# A nanobody against a Micromonosporaceae serine/threonine protein kinase

Target kinase sequence, possibly a single domain: MLSRKALTRIGATAVAVGAALTLTPGQAQAAYTPQGVCGSDYYVQRSHGLSGARVYLLYNGSYNCVVAIKTSSVGTPTRITAGLQVEGQGWALDTGLYRYYAGPVKARAAGKCVRFFGYHGGENYTSPWGNCG

Starting nanobody: QVQLQESGGGLVQPGGSLRLSCAASGDLSKYNFMGWYRQSPGKQRELVATIVNEMPSPHVYSVKGRFTISRENAKNAWYLQMNSLKPEDTGVYYCHAFTFDEPASWGQGTQVTVSS

Folding the sequences together gives this model.
Amino acid sequence: MLSRKALTRIGATAVAVGAALTLTPGQAQAAYTPQGVCGSDYYVQRSHGLSGARVYLLYNGSYNCVVAIKTSSVGTPTRITAGLQVEGQGWALDTGLYRYYAGPVKARAAGKCVRFFGYHGGENYTSPWGNCG
Amino acid sequence: QVQLQESGGGLVQPGGSLRLSCAASGDLSKYNFMGWYRQSPGKQRELVATIVNEMPSPHVYSVKGRFTISRENAKNAWYLQMNSLKPEDTGVYYCHAFTFDEPASWGQGTQVTVSS
């Protein structure tokens, strides 16, 4: 039962809580991370901003992973799309009315180039081909 | 980049119908995403309906059962049939289209006003 009084006295940590106004309203909205969606062994290679979202390409040494993570209308369904294309293949897509993110979309490129795609809020982006190897 | 032109907007009483048209300058069969957005007074632009050539195209829930999107490749056009119109459907309706290789195109908008 160190509930509210401990939290209130840790409100002198309100100085720290105030300094940690990294707890801005957006912090809860950013709970999902690219690595959290794609996997802890993935690392972001490229990303691009969309209207109210960001699309990421990650790689783990073997697989590519694309995720599009919302930064606005978080928790409210909106159309968001994540896509991944391996050279010589068609697009792999995850698209729908999602609350938080689209993806993960994963593929092994086996030395071929890839590109990624994102859509949210009326804005689309297709990356250049890259990450060949 | 395709050029898009909306038509078919106007003033209509509640319960009425309108059919919006979007004419495209290029071959519509190449477009992966096509749709309609609307912007109501005091609100942000919202997706109303979409056609996704490679994926199923769910309707937006707020207009489910009242609006139907369709395309006519021979005329390079797609349409939004709007039935059972309500005052909350008032706004500027924009057609929207893109491919994976081209940035999105937007029409100039057509006004729909639902008022008694």

The site lies mostly on the target's β-strands, where Trp91, Leu93, Phe117 and Tyr119 form a hydrophobic patch beside Arg115, Asn124 and Thr126. The nanobody meets it mainly through its CDR3 loop and framework. All structures and binding effects here are computed, not measured.

Numbering is sequential along each chain, and residues belong to the binder unless marked as the target's. Each mutant is made from and compared with the working design, the best one so far.

## CDR3 and the neighboring CDR2

Problem: Phe98 rests against target Phe117, Tyr119 and Asn124, and Asp101 forms a salt bridge with target Arg115. What does Phe98Leu/Asp101His do?

Solution: Computed binding goes down, and no reliable pose emerges. Losing the aromatic ring, the negative charge or both may be responsible.

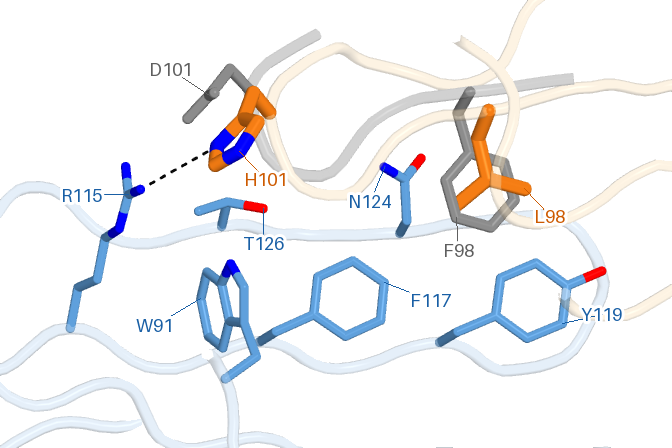
Phe98Leu/Asp101His near target Arg115, Phe117 and Tyr119, with old side chains gray, new ones orange and target residues blue. The close-ups each come from a single predicted structure, whose polar contacts are dashed; the text goes by what most predictions agree on, which may be fewer bonds.

Problem: Met55 has no lasting target contact, and Thr99 grazes target Asn124. How does Met55Leu/Thr99Gly fare?

Solution: It is computed to be favorable and becomes the working design. Leu55 makes no steady contact, while Gly99 gains a backbone hydrogen bond to target Asn124. Glycine's flexibility may let CDR3 settle against the strand, though neither mutation is tested alone.

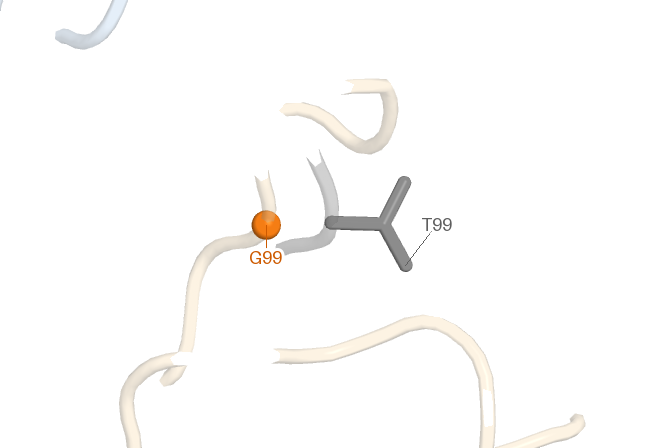
Close-up of Thr99Gly.

Problem: Asn53 brushes target Leu93, and Pro103 brushes target Asn124. What follows from Asn53His/Pro103Ser?

Solution: Computed binding goes down sharply, and the binder cannot be placed reliably. Such light contacts do not explain the loss, though proline may help shape CDR3.

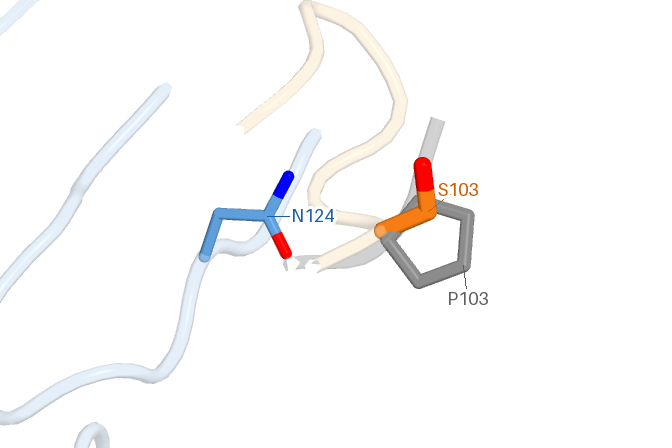
Pro103Ser near target Asn124, laid onto the earlier pose.

Problem: Phe98 covers target Phe117 and Tyr119, and Asp101 pairs with target Arg115. What about Phe98Leu/Asp101Val?

Solution: The pair is predicted to destabilize the complex greatly, leaving the pose uncertain. Leucine offers less flat surface than phenylalanine, and valine cannot balance arginine's charge, so both may contribute.

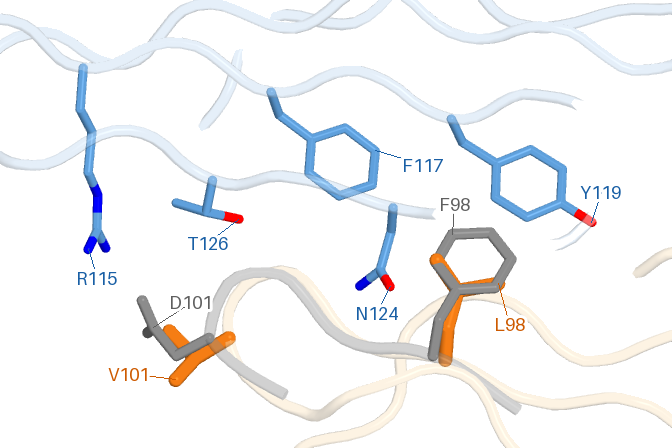
Phe98Leu/Asp101Val near target Arg115, Phe117 and Tyr119.

Problem: With Asp101 bridging to target Arg115 and Pro103 skimming target Asn124, what does Asp101Tyr/Pro103Val change?

Solution: It is computed to be strongly unfavorable. The pose shifts, Tyr101 hydrogen-bonds to target Arg115, and Val103 still only skims target Asn124. A neutral hydrogen bond may be a poor substitute for the charge pair, and losing proline may loosen the loop.

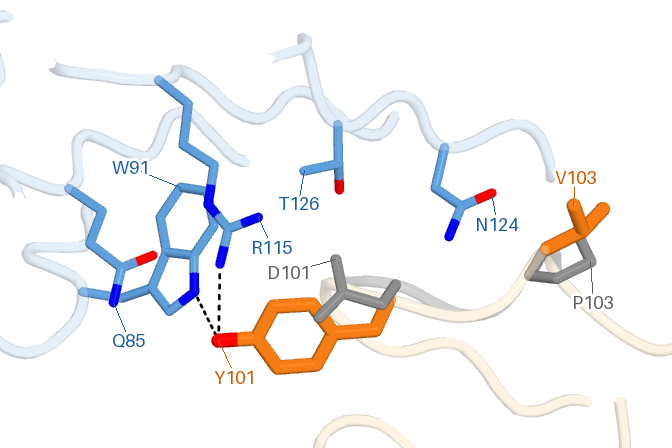
Asp101Tyr/Pro103Val near target Trp91, Arg115 and Asn124.

## Around target Phe117

Problem: Phe33 in CDR1 lies against target Thr81 and Phe117, and Gly99 has a backbone hydrogen bond to target Asn124. What is the effect of Phe33Tyr/Gly99Phe?

Solution: Computed binding falls steeply, with no dependable pose. A bulky residue at 99 may disturb the backbone arrangement that glycine allows, and the hydroxyl added at 33 may also fit poorly.

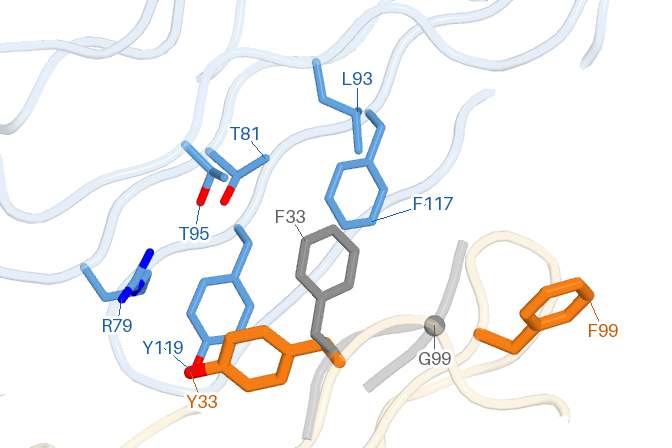
Phe33Tyr/Gly99Phe near target Thr81, Leu93 and Phe117.

Problem: Phe98 contacts target Phe117, Tyr119 and Asn124, and Gly99 bonds to that same asparagine. How does Phe98Tyr/Gly99Arg compare?

Solution: A large destabilization of the complex is predicted, and the pose is unresolved. Replacing glycine with long, charged arginine is the more drastic change and the likelier cause, but this mutant cannot separate the two.

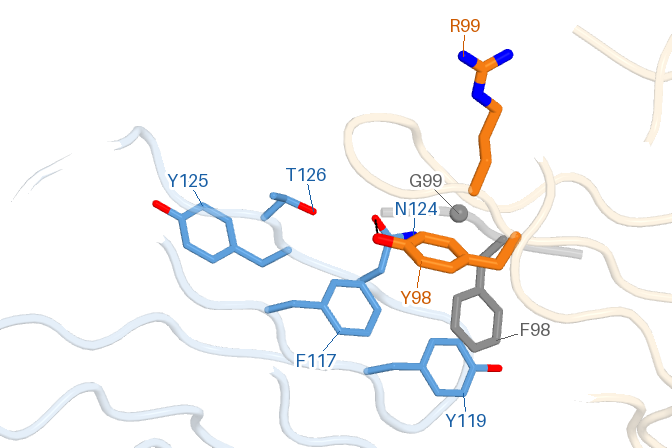
Phe98Tyr/Gly99Arg near target Phe117, Tyr119 and Asn124.

Problem: Phe98 sits on target Phe117 and Tyr119, while Phe100 nestles among target Trp91, Leu93 and Phe117. What happens with Phe98Leu/Phe100Lys?

Solution: The change is computed to be highly unfavorable, and no clear pose is found. Removing both rings while bringing a charge to the hydrophobic patch probably undermines the packing.

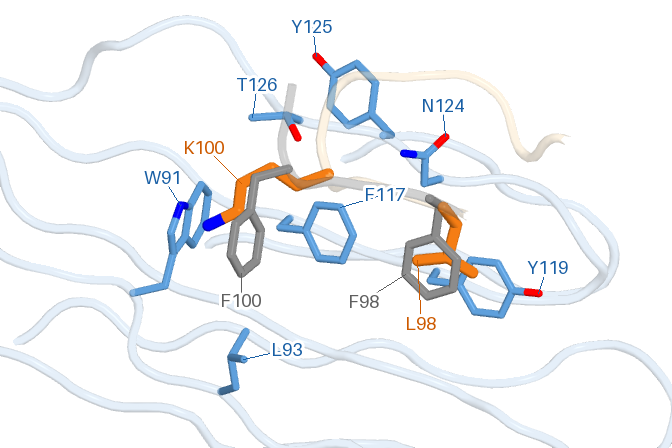
Phe98Leu/Phe100Lys near target Trp91, Phe117 and Tyr119, laid onto the earlier pose.

## Target Arg115 and Asn124

Problem: Val52 touches target Thr95, and Asp101 pairs with target Arg115. Where does Val52Phe/Asp101Tyr lead?

Solution: Computed binding goes down. Phe52 reaches target Leu93 as well as Thr95, while Tyr101 hydrogen-bonds to target Trp91 and Arg115 and leans on the arginine. The added contacts apparently do not repay the lost salt bridge.

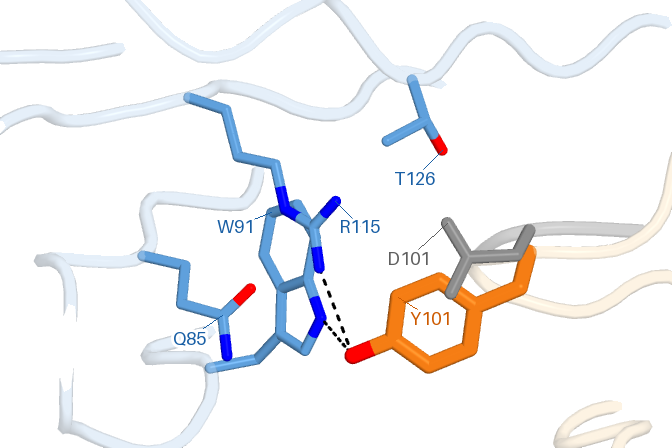
Asp101Tyr near target Trp91 and Arg115.

Problem: Leu28 has no steady target partner, and Gly99 makes its backbone bond to target Asn124. What does Leu28Ile/Gly99Arg do?

Solution: It is predicted to destabilize the complex severely, with no trustworthy pose. Every mutant with a large residue at 99 has fared badly, suggesting a need for little bulk or a flexible backbone there.

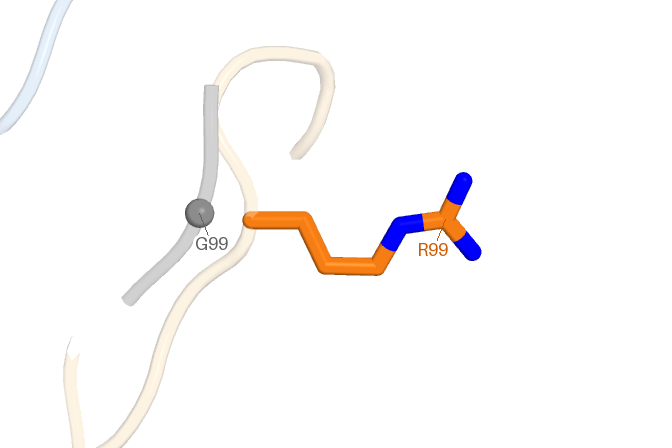
Close-up of Gly99Arg.

Problem: Glu102 and Ala104 both make backbone hydrogen bonds to target Asn124. How does Glu102Leu/Ala104Asn fare?

Solution: The pair is computed to be unfavorable. Asn104 hydrogen-bonds to target Asn124, but Leu102 has no steady contact, and His96 loses its hydrogen bond to target Tyr119. The new side chains may reshape the loop enough to disturb bonds elsewhere.

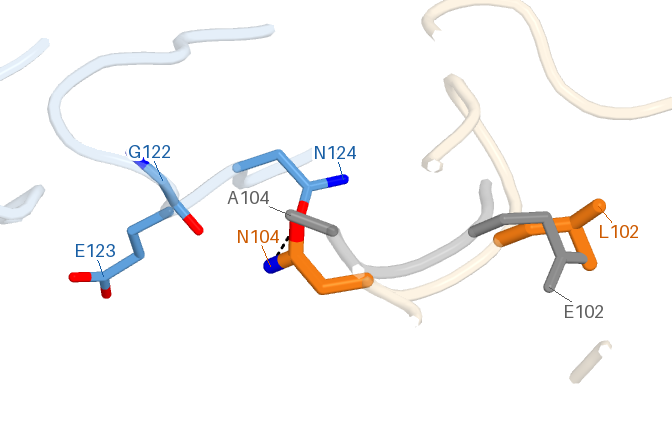
Glu102Leu/Ala104Asn near target Gly122, Glu123 and Asn124.

## The target's aromatic patch

Problem: Pro58 lacks a steady target contact, and Phe98 lies against target Phe117, Tyr119 and Asn124. What comes of Pro58Ser/Phe98Tyr?

Solution: Computed binding goes up, and both mutations join the working design. Tyr98 keeps the same partners and Ser58 gains none, so the contacts do not explain the gain or assign it to either. Tyrosine appears to be tolerated at 98, which further implicates arginine in the earlier Phe98Tyr/Gly99Arg loss.

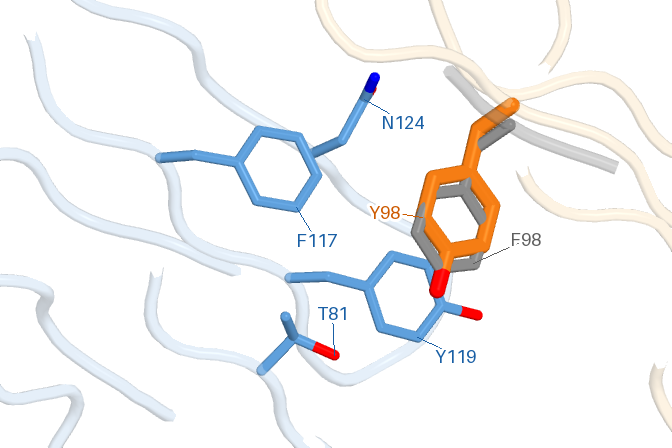
Phe98Tyr near target Phe117, Tyr119 and Asn124.

Problem: Tyr98 now covers target Phe117 and Tyr119, and Asp101 still pairs with target Arg115. What about Tyr98Asn/Asp101Gln?

Solution: Computed binding drops a long way, and the pose becomes uncertain. Neutral amides probably replace neither the ring's broad surface nor aspartate's charge.

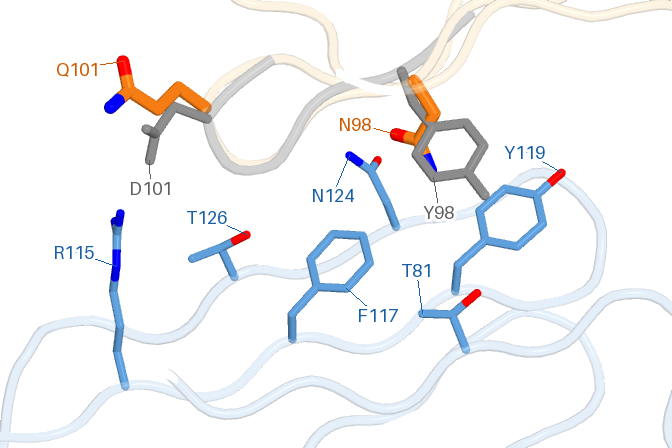
Tyr98Asn/Asp101Gln near target Arg115, Phe117 and Tyr119, laid onto the earlier pose.

Problem: Phe33 touches target Phe117, and Phe100 contacts target Trp91, Leu93 and Phe117. What does Phe33Tyr/Phe100Ser bring?

Solution: It is computed to be very unfavorable, without a reliable pose. Small, polar serine likely leaves the hydrophobic patch uncovered. Tyr33 appears in another large loss and may share the blame.

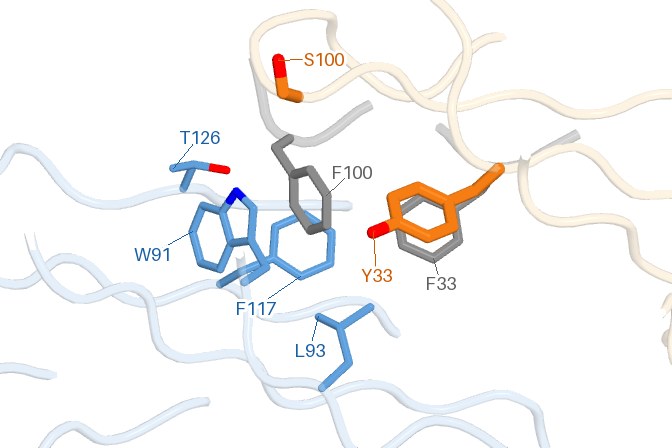
Phe33Tyr/Phe100Ser near target Trp91, Leu93 and Phe117, laid onto the earlier pose.

Problem: Phe100 sits on that patch with a backbone hydrogen bond to target Thr126, and Glu102 has one to target Asn124. How does Phe100Met/Glu102Gln compare?

Solution: The mutations are predicted to destabilize the complex. Both new residues keep the old contacts, but Phe33 loses touch with target Phe117. Flexible methionine may support this aromatic cluster less well than a rigid ring, though the charge lost at 102 could also matter.

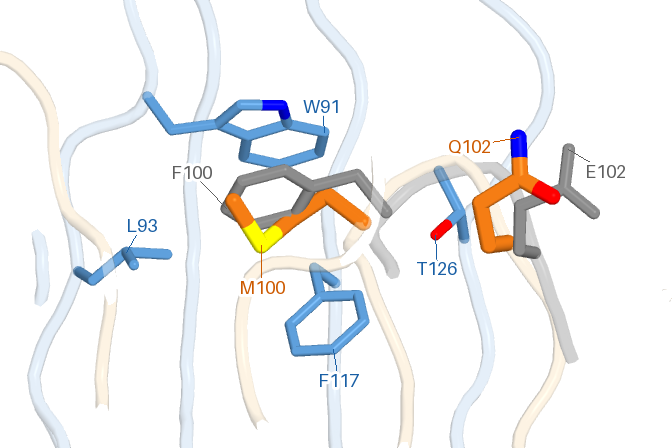
Phe100Met/Glu102Gln near target Trp91, Leu93, Phe117 and Thr126.

Problem: Tyr98 and Phe100 together span target Trp91, Leu93, Phe117 and Tyr119. What is the result of Tyr98Val/Phe100Thr?

Solution: Computed binding goes far down, and no convincing pose remains. Short, β-branched side chains probably cannot reach across the surface that the rings cover.

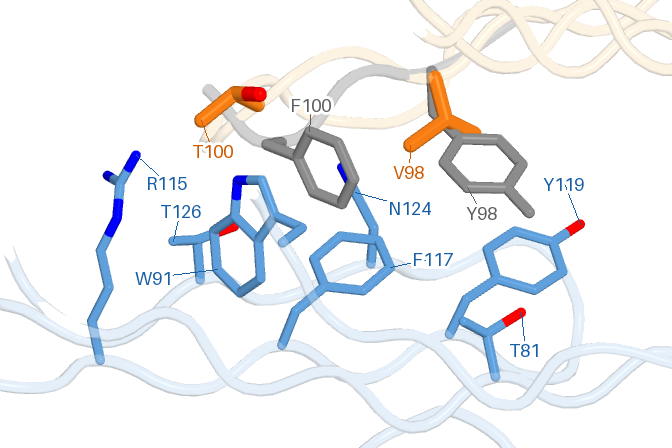
Tyr98Val/Phe100Thr near target Trp91, Phe117 and Tyr119, laid onto the earlier pose.

## CDR1 and CDR2

Problem: Neither Tyr31 in CDR1 nor Pro56 in CDR2 touches the target consistently. What does Tyr31Leu/Pro56Ser do?

Solution: It is predicted to stabilize the complex and is carried forward. Neither new residue makes a steady contact, but the pose shifts and Phe33 moves from target Phe117 to target Arg79. The effect is probably indirect, perhaps through loop shape, and could come from either mutation.

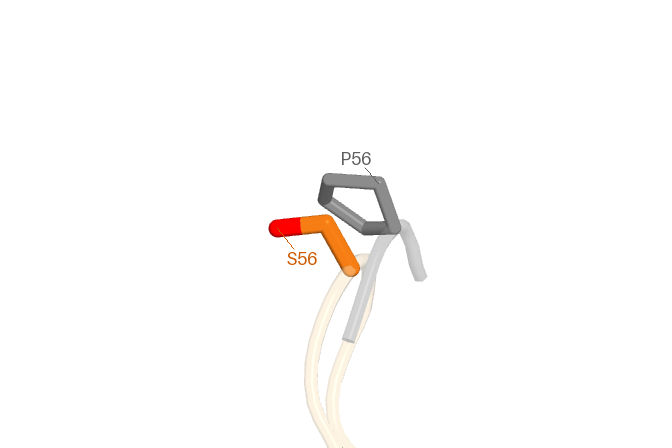
Close-up of Pro56Ser.

## The whole interface

The best design overall carries Tyr31Leu/Met55Leu/Pro56Ser/Pro58Ser/Phe98Tyr/Thr99Gly. Its computed binding is far better than the starting nanobody's, and its interface is predicted with moderate confidence.

Final sequence: QVQLQESGGGLVQPGGSLRLSCAASGDLSKLNFMGWYRQSPGKQRELVATIVNELSSSHVYSVKGRFTISRENAKNAWYLQMNSLKPEDTGVYYCHAYGFDEPASWGQGTQVTVSS

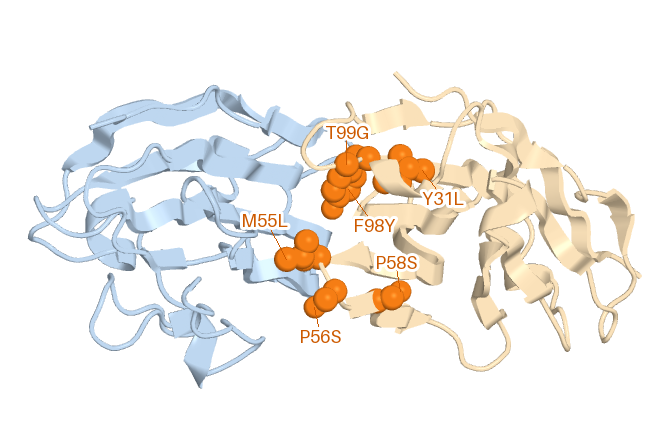
The final complex, with the target pale blue, the binder pale orange and side chains that differ from the start as orange spheres.

The predictions favor a CDR3 that combines aromatic packing, a charge pair and backbone hydrogen bonds. That means tyrosine or phenylalanine at 98 against target Phe117 and Tyr119, phenylalanine at 100 against target Trp91, Leu93 and Phe117, and aspartate at 101 opposite target Arg115. Gly99, Glu102 and Ala104 supply backbone hydrogen bonds to target Asn124. Around them, Tyr37 and His96 hydrogen-bond to target Tyr119, Tyr61 meets target Leu97, and Trp106 meets target Gly122, though these supporting positions are never varied.

Because the mutations come in pairs, the preference at any one position is an inference. The predictions argue against nonaromatic residues at 98 or 100, bulk at 99 and loss of the negative charge at 101, and more tentatively against replacing Phe33 or Pro103. They favor preserving this core while varying CDR1 and CDR2 positions that make no steady target contact.